# A nanobody interface on a stress responsive A/B barrel domain

## The target and its site

The target was a stress responsive A/B barrel domain protein from [Eubacterium] brachy, possibly a single domain of the full protein. The site consisted of helical residues and neighbouring loops, and the binder was a nanobody of 126 residues. All structures and outcomes described here were computed, and none was measured in the laboratory.

Target sequence: MLEHIVMWQMNDDLENVEIVKNLIKERVEALDGVVPDVRKIEVMKDMAETSTHDIAIFVHVEDEKALERYLRHEAHVEVSEKFIKPYTKNRVCIDFKIKPSGNRFYNQ

Starting nanobody: DVQLVESGGGLVQAGGSLRVSCAASGRTSIIFSTGWFRQAPGKEREFVAAIDLVRSILYYADSVKGRFTISRDSAKNTVYLQMNSLKPEDTAVYYCAATTGPFESDIIRASDFQYWGQGTQVTVSS

Predicted complex (target, then binder):
């Protein structure tokens, strides 16, 4: 199984940054059950003061082909173009292999 | 789901003022913009004013610029439309509406809005 993690900073010109962070979480997590390749999806938006980035998306997919289908899926593209790209900057991404269970911490 | 409830409509003399309110409840965290439309009998709904809640950008129809002011109280999840210098042609049912995403263009249409209130009557007498 593959884990796909993307992190961003929020743009500096947002008067109400929490509104857009809430919308990203709602819209991205709603891709579960809409995009068949998504095994798990979660958005983290309540960051500690030590964080360098403001919002993160965690996705589990079967493999690299499933990741490609997820990234190109029209539902994902719509969320990215309407809610993420216009309001975020300094995107970083890591993709790494995990156990078939998807668990990284316990029983690894 | 989002629920929108308008209040503050009524009868007012021409030249008077009235404030209508739109209270949002339910999943208010997904609201991107709130706006006001109005509909007079036998006419199409027309755009009045809107606010983008992310950047606090205000939009007004030409017919109400300088007379109407849209504002928000984020603590109450409420958007207001202050209507001054009212004219008989402002008589309509005023509808609150909300979007769950940014406007697609500079032209604001009723079709851009996903959630609607039931409306409040504003009547301006001569």
């Amino acid at each position: 199984m593959l884990e796909h993690i993307v992190m961003w900073q929020m743009n500096d010109d947002l008067e109400n940054v929490e509104i857009v962070k809430n919308l990203i979480k709602e819209r991205v997590e709603a891709l579960d059950g809409v995009v068949p390749d998504v095994r798990k999806i979660e958005v983290m938006k309540d960051m500690a003061e030590t964080s360098t980035h403001d919002i993160a998306i965690f996705v589990h997919v079967e493999d690299e082909k499933a990741l490609e289908r997820y990234l190109r899926h029209e539902a994902h593209v719509e969320v990215s173009e309407k809610f993420i790209k216009p309001y975020t900057k300094n995107r970083v991404c890591i993709d790494f292999k995990i156990k078939p269970s998807g668990n990284r911490f316990y029983n690894q | 789901d989002v629920q929108l409830v308008e209040s503050g409509g009524g009868l007012v003399q021409a030249g008077g003022s009235l404030r209508v309110s739109c209270a949002a409840s339910g999943r208010t965290s997904i609201i991107f913009s709130t706006g006001w439309f109005r509909q007079a009998p036998g006419k199409e709904r027309e755009f009045v004013a809107a606010i983008d809640l992310v950047r606090s950008i205000l939009y007004y129809a030409d017919s109400v610029k300088g007379r109407f002011t849209i504002s928000r109280d984020s603590a109450k999840n409420t958007v207001y439309l202050q209507m001054n210098s009212l004219k008989p042609e402002d008589t309509a049912v005023y509808y609150c509406a909300a979007t769950t995403g940014p406007f697609e263009s500079d032209i604001i249409r009723a079709s851009d809005f996903q959630y609607w209130g039931q409306g409040t009557q504003v009547t301006v007498s001569s």

Numbering is sequential along each chain, with no antibody scheme applied. The site included the target's helical I19, V20, N22, L23, E26, R27, K82 and F83, and its loop residues L14, E15, N16 and Y87. Both chains carried an R27. Every swap was made in the nanobody, and each design was built on and compared with the best so far, called the current lead. Initially this was the starting nanobody.

## Contacts from CDR1 and CDR2

R55Y, in CDR2, left predicted affinity about the same and was not kept. The arginine had formed a salt bridge with target D13 and rested against L14 and Y87. Tyrosine touched all three without the charge pair, suggesting that the bridge was dispensable.

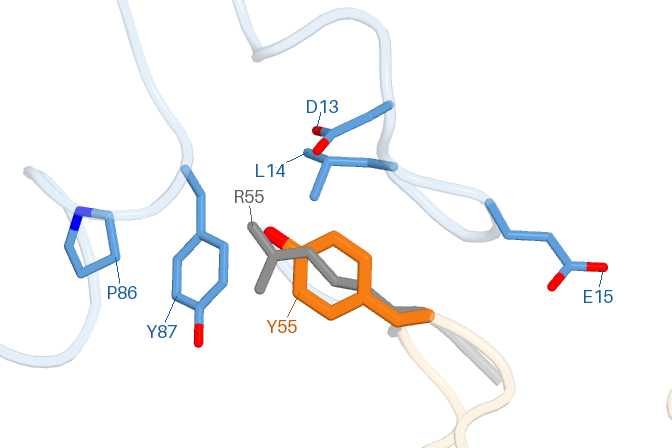
R55Y near target D13, L14 and Y87, with the old side chain in gray, the new one in orange and target residues in blue. These views use one predicted model apiece and draw its polar contacts as dashes; the description keeps to bonds found in a majority of the models.

F32L/S56G was predicted to weaken binding. In CDR1, F32 had lain against target L23 and Y87, while S56 in CDR2 had hydrogen-bonded to E15. The variant could not be placed reliably. A smaller side chain at 32 may have filled the hydrophobic patch less well, but neither swap was tested alone.

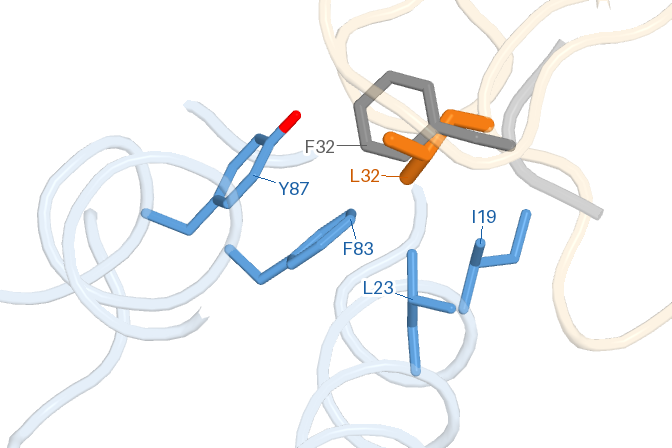
F32L with target I19, L23, F83 and Y87.

With I30R in CDR1, computed binding went down sharply. Isoleucine had contacted target L23 and E26, and the variant had no dependable binding geometry. Although arginine could in principle pair with E26, a long, charged side chain probably suited the nonpolar L23 poorly.

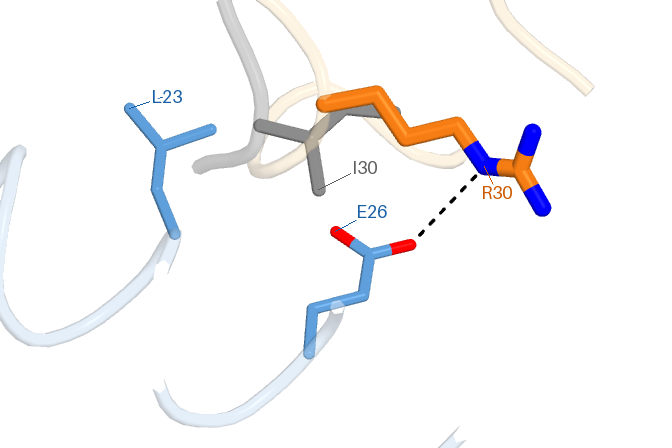
I30R beside target L23 and E26.

The CDR1 swap R27K came out level in the prediction, leaving the current lead in place. Lysine preserved the salt bridge to target E26, so either positive side chain appeared adequate.

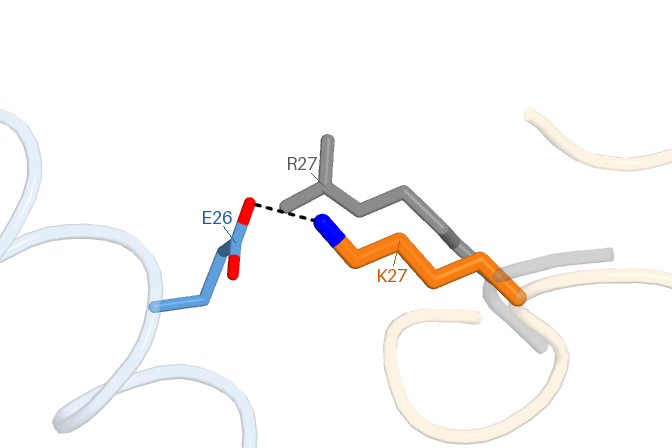
R27K opposite target E26.

The predicted effect of R55K was likewise neutral, and it was not adopted. Lysine reproduced the bridge to target D13 and the contacts with L14 and Y87. Nearby, the backbone hydrogen bond from nanobody L53 to target N16 disappeared without evident cost.

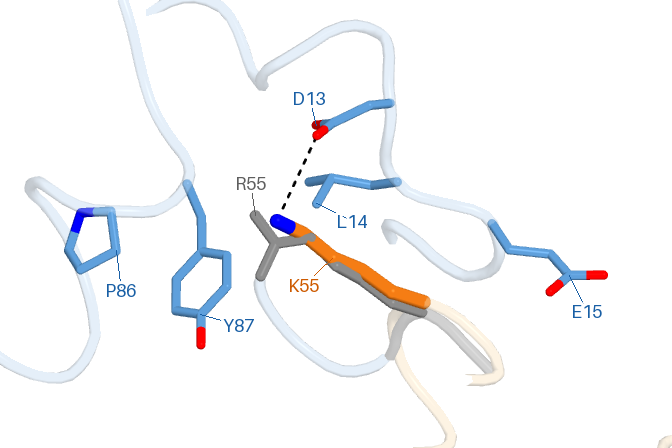
R55K with target D13, L14 and Y87.

## The hydrophobic patch and its borders

F32Y/P102F came out far behind in the prediction and yielded no trustworthy model of the complex. F32 had touched target L23 and Y87, and P102 in CDR3 had sat against F83. The added hydroxyl may have been unwelcome among nonpolar residues, or phenylalanine too bulky a replacement for proline.

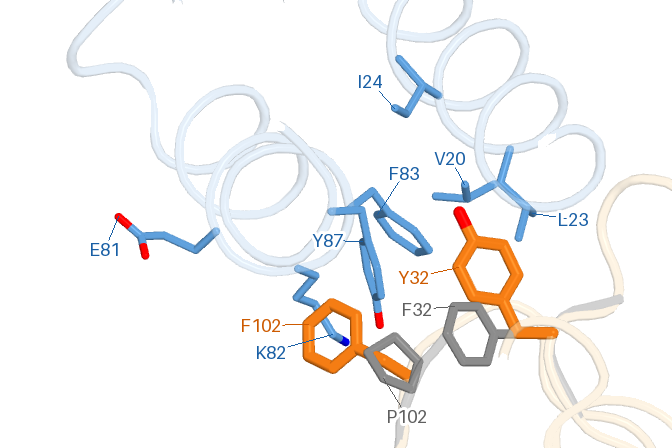
F32Y/P102F laid onto the earlier design's pose, near target L23, K82, F83 and Y87.

Predicted affinity was much lower for R27E/V54E, whose position on the target was uncertain. The first swap put a negative charge where arginine had paired with target E26. The second charged a CDR2 position whose valine had nestled against I19 and Y87, its backbone hydrogen-bonded to those of E15 and N16. Either repulsion or burial of a charge could have been responsible.

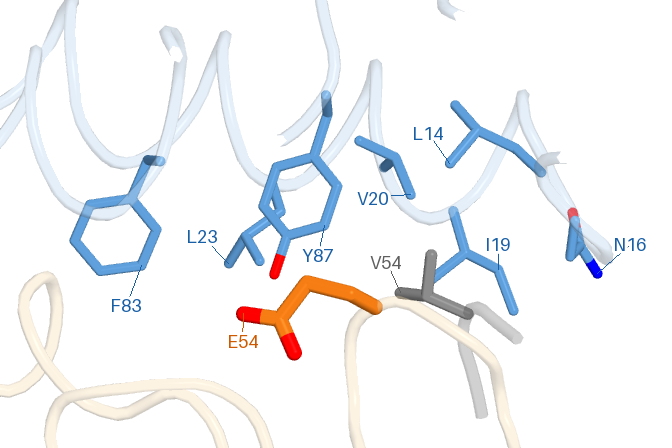
V54E among target N16, I19, V20 and Y87.

For I30R/V54S the predicted effect was negative, again without a reliable placement. The design gave up nonpolar side chains facing target L23 and I19. I30R had been unfavorable alone and could account for the loss, so the result did not show that serine at 54 was harmful.

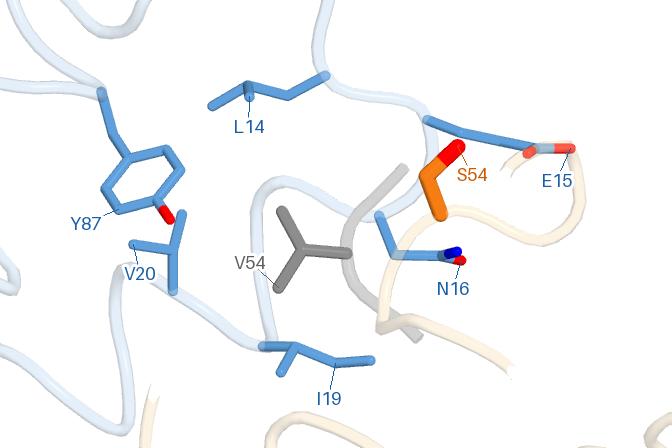
V54S laid onto the earlier design's pose, near target N16, I19 and Y87.

S29L/P102L was predicted to weaken binding greatly. S29 in CDR1 had touched target N22, and P102 had touched F83, but the new contacts could not be established. Since leucine is also nonpolar, proline's compact shape or its restraint of the loop may have mattered, although S29L could equally have been the cause.

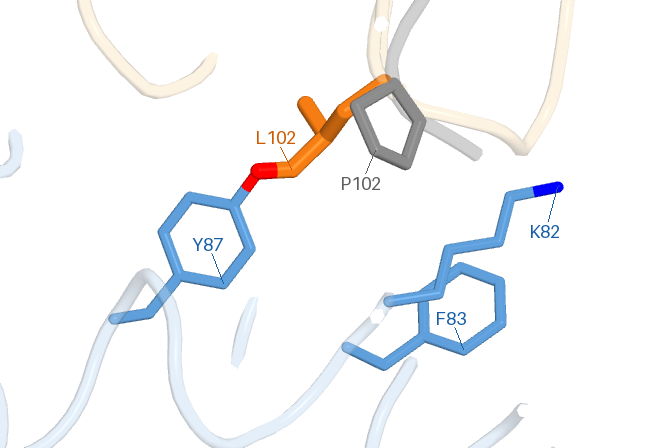
P102L beside target K82, F83 and Y87.

Computed binding also fell steeply with L53N/P102L, and the model gave no credible arrangement. L53 in CDR2 had bonded to target N16 through its backbone, which asparagine could in principle also do. A further large loss on replacing the proline beside F83 pointed toward position 102, without isolating it.

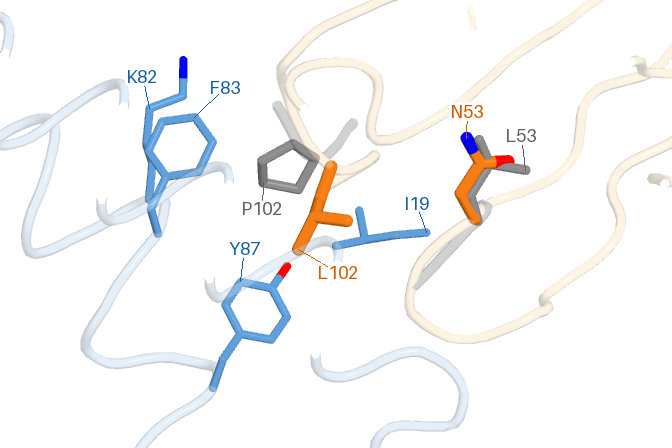
L53N/P102L laid onto the earlier design's pose, with target I19, K82, F83 and Y87.

## The CDR2 tip and the target's loops

F32V/R55N finished well behind the current lead in the prediction and could not be positioned with confidence. Both swaps shortened side chains that had met target Y87. Position 55 had already tolerated losing its charge, making lost aromatic contact at 32 a plausible cause, though asparagine may also have been too short.

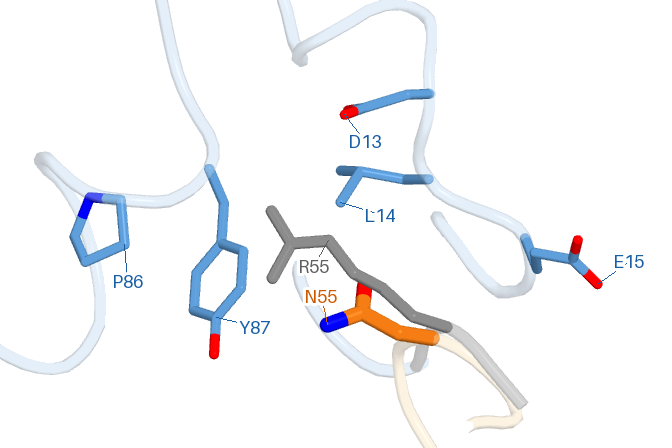
R55N near target D13, L14 and Y87.

R55L/T100Y had lower predicted affinity, and its contacts remained unresolved. T100 in CDR3 had hydrogen-bonded to target R27 through both backbone and side chain, an arrangement that a bulky tyrosine might disrupt. Leucine at 55 could not pair with target D13, and the two effects were not separable.

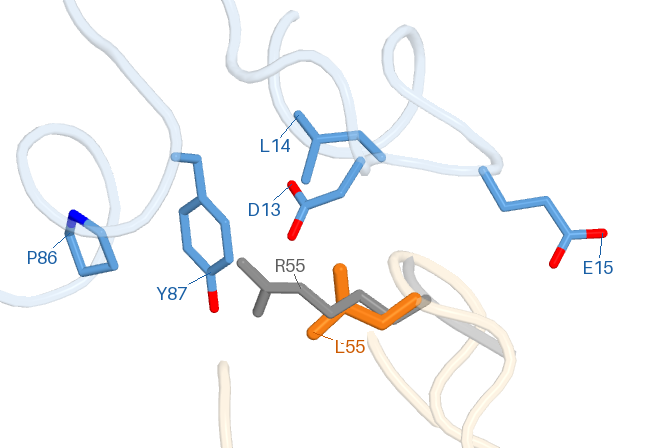
R55L near target D13, L14 and Y87.

S56R made essentially no difference to computed binding and was set aside. Serine's hydrogen bond to target E15 gave way to simple contact, with no salt bridge despite the opposite charges. That hydrogen bond therefore seemed to contribute little.

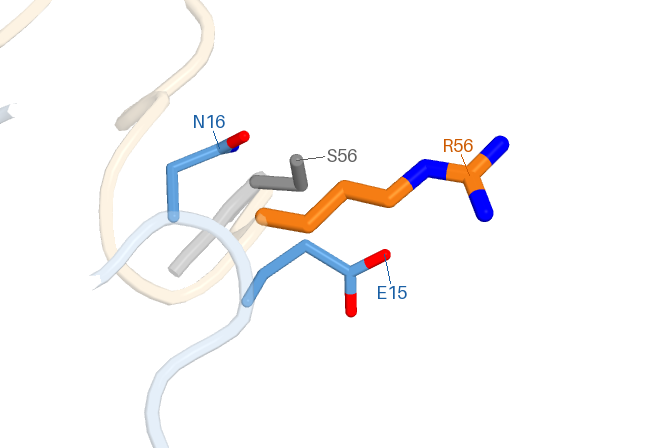
S56R beside target E15 and N16.

L53F/S56G was predicted to strengthen binding and became the current lead. F53 retained the backbone bond to target N16 and added contact with I19, whereas G56 only grazed E15. Elsewhere, nanobody S29 exchanged its contact with target N22 for a backbone hydrogen bond, and R55 lost touch with L14. The aromatic ring covering I19 was a plausible source of the gain, but glycine's flexibility may have contributed.

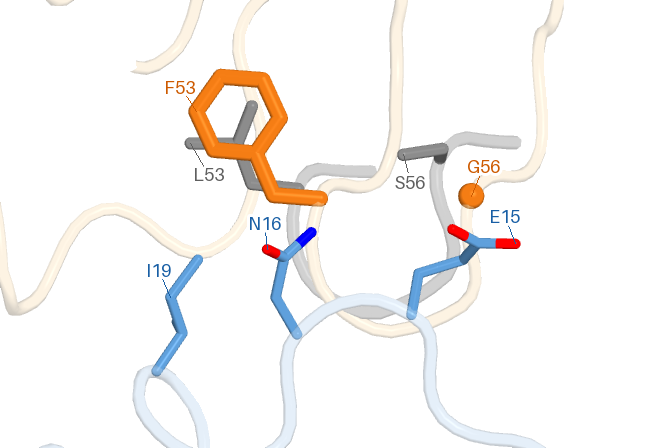
L53F/S56G with target E15, N16 and I19.

## The helical face

Adding S29D to this lead sent computed binding up, and the swap was carried forward. Aspartate made the same backbone hydrogen bond to target N22 as serine had, so the contacts did not explain the improvement.

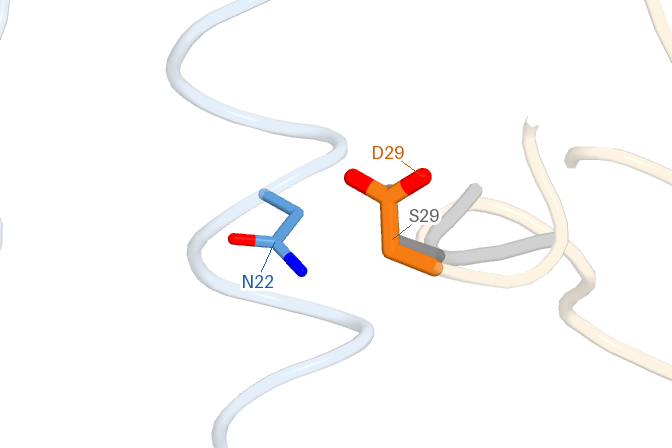
S29D beside target N22.

I30L/G101D came out ahead in the prediction and became the current lead. I30 had by then contacted only target L23, while leucine reached N22, L23 and E26. In CDR3, G101 had scarcely reached F83, but aspartate formed salt bridges with target R27 and K82. The nanobody lost the backbone bond from T100 to target R27 and the bridge from E104 to K82. Broader packing and one carboxylate serving two positive residues may have outweighed these losses, though neither swap could be credited alone.

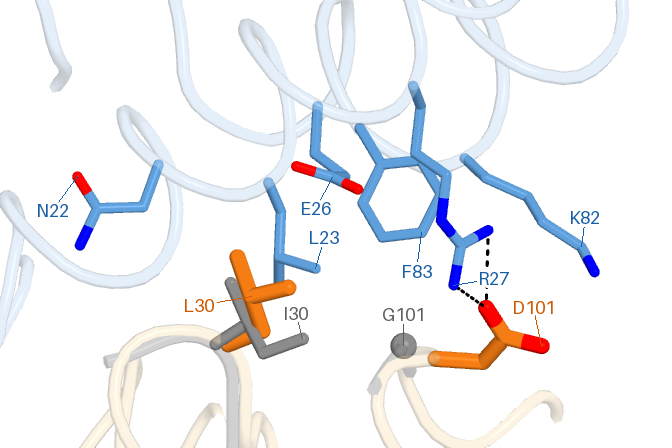
I30L/G101D with target N22, L23, E26, R27, K82 and F83.

## The whole interface

The best design overall carried S29D/I30L/L53F/S56G/G101D. Its predicted affinity was much higher than that of the starting nanobody, and its interface was modelled with confidence.

Final nanobody: DVQLVESGGGLVQAGGSLRVSCAASGRTDLIFSTGWFRQAPGKEREFVAAIDFVRGILYYADSVKGRFTISRDSAKNTVYLQMNSLKPEDTAVYYCAATTDPFESDIIRASDFQYWGQGTQVTVSS

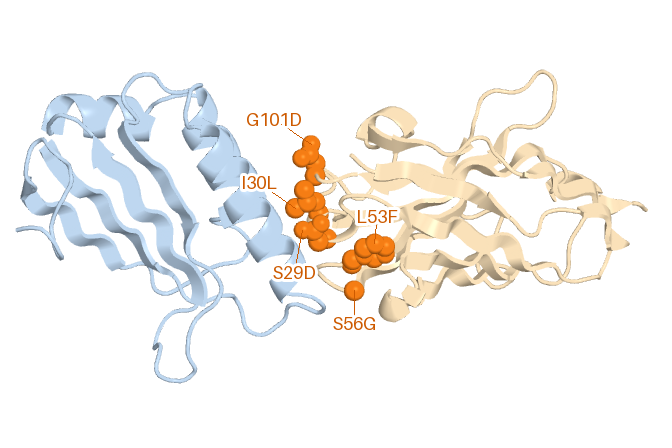
The final complex, with the target in pale blue, the nanobody in pale orange and side chains that differ from the start as orange spheres.

The predictions favored nonpolar side chains over the target's hydrophobic patch: nanobody L30 against L23, F32 against L23 and Y87, F53 against I19, V54 against I19, V20 and Y87, and P102 against F83 and K82. Backbone hydrogen bonds from nanobody positions 29, 53 and 54 reached target N22, N16 and E15.

Around this patch, they favored complementary charges and polar groups. Arginine or lysine at nanobody position 27 suited target E26, D101 paired with target R27 and K82, and T100 hydrogen-bonded to target R27. Aspartate was preferred to serine at 29 for reasons that remained unclear. Positions 55 and 56 were more permissive, and R55 ended up contacting only Y87.

The clearest thing to avoid was arginine at 30. With less certainty, because the evidence came from paired swaps, the predictions also argued against replacing F32 or P102, placing glutamate at 27 or 54, and putting a bulky ring at 100.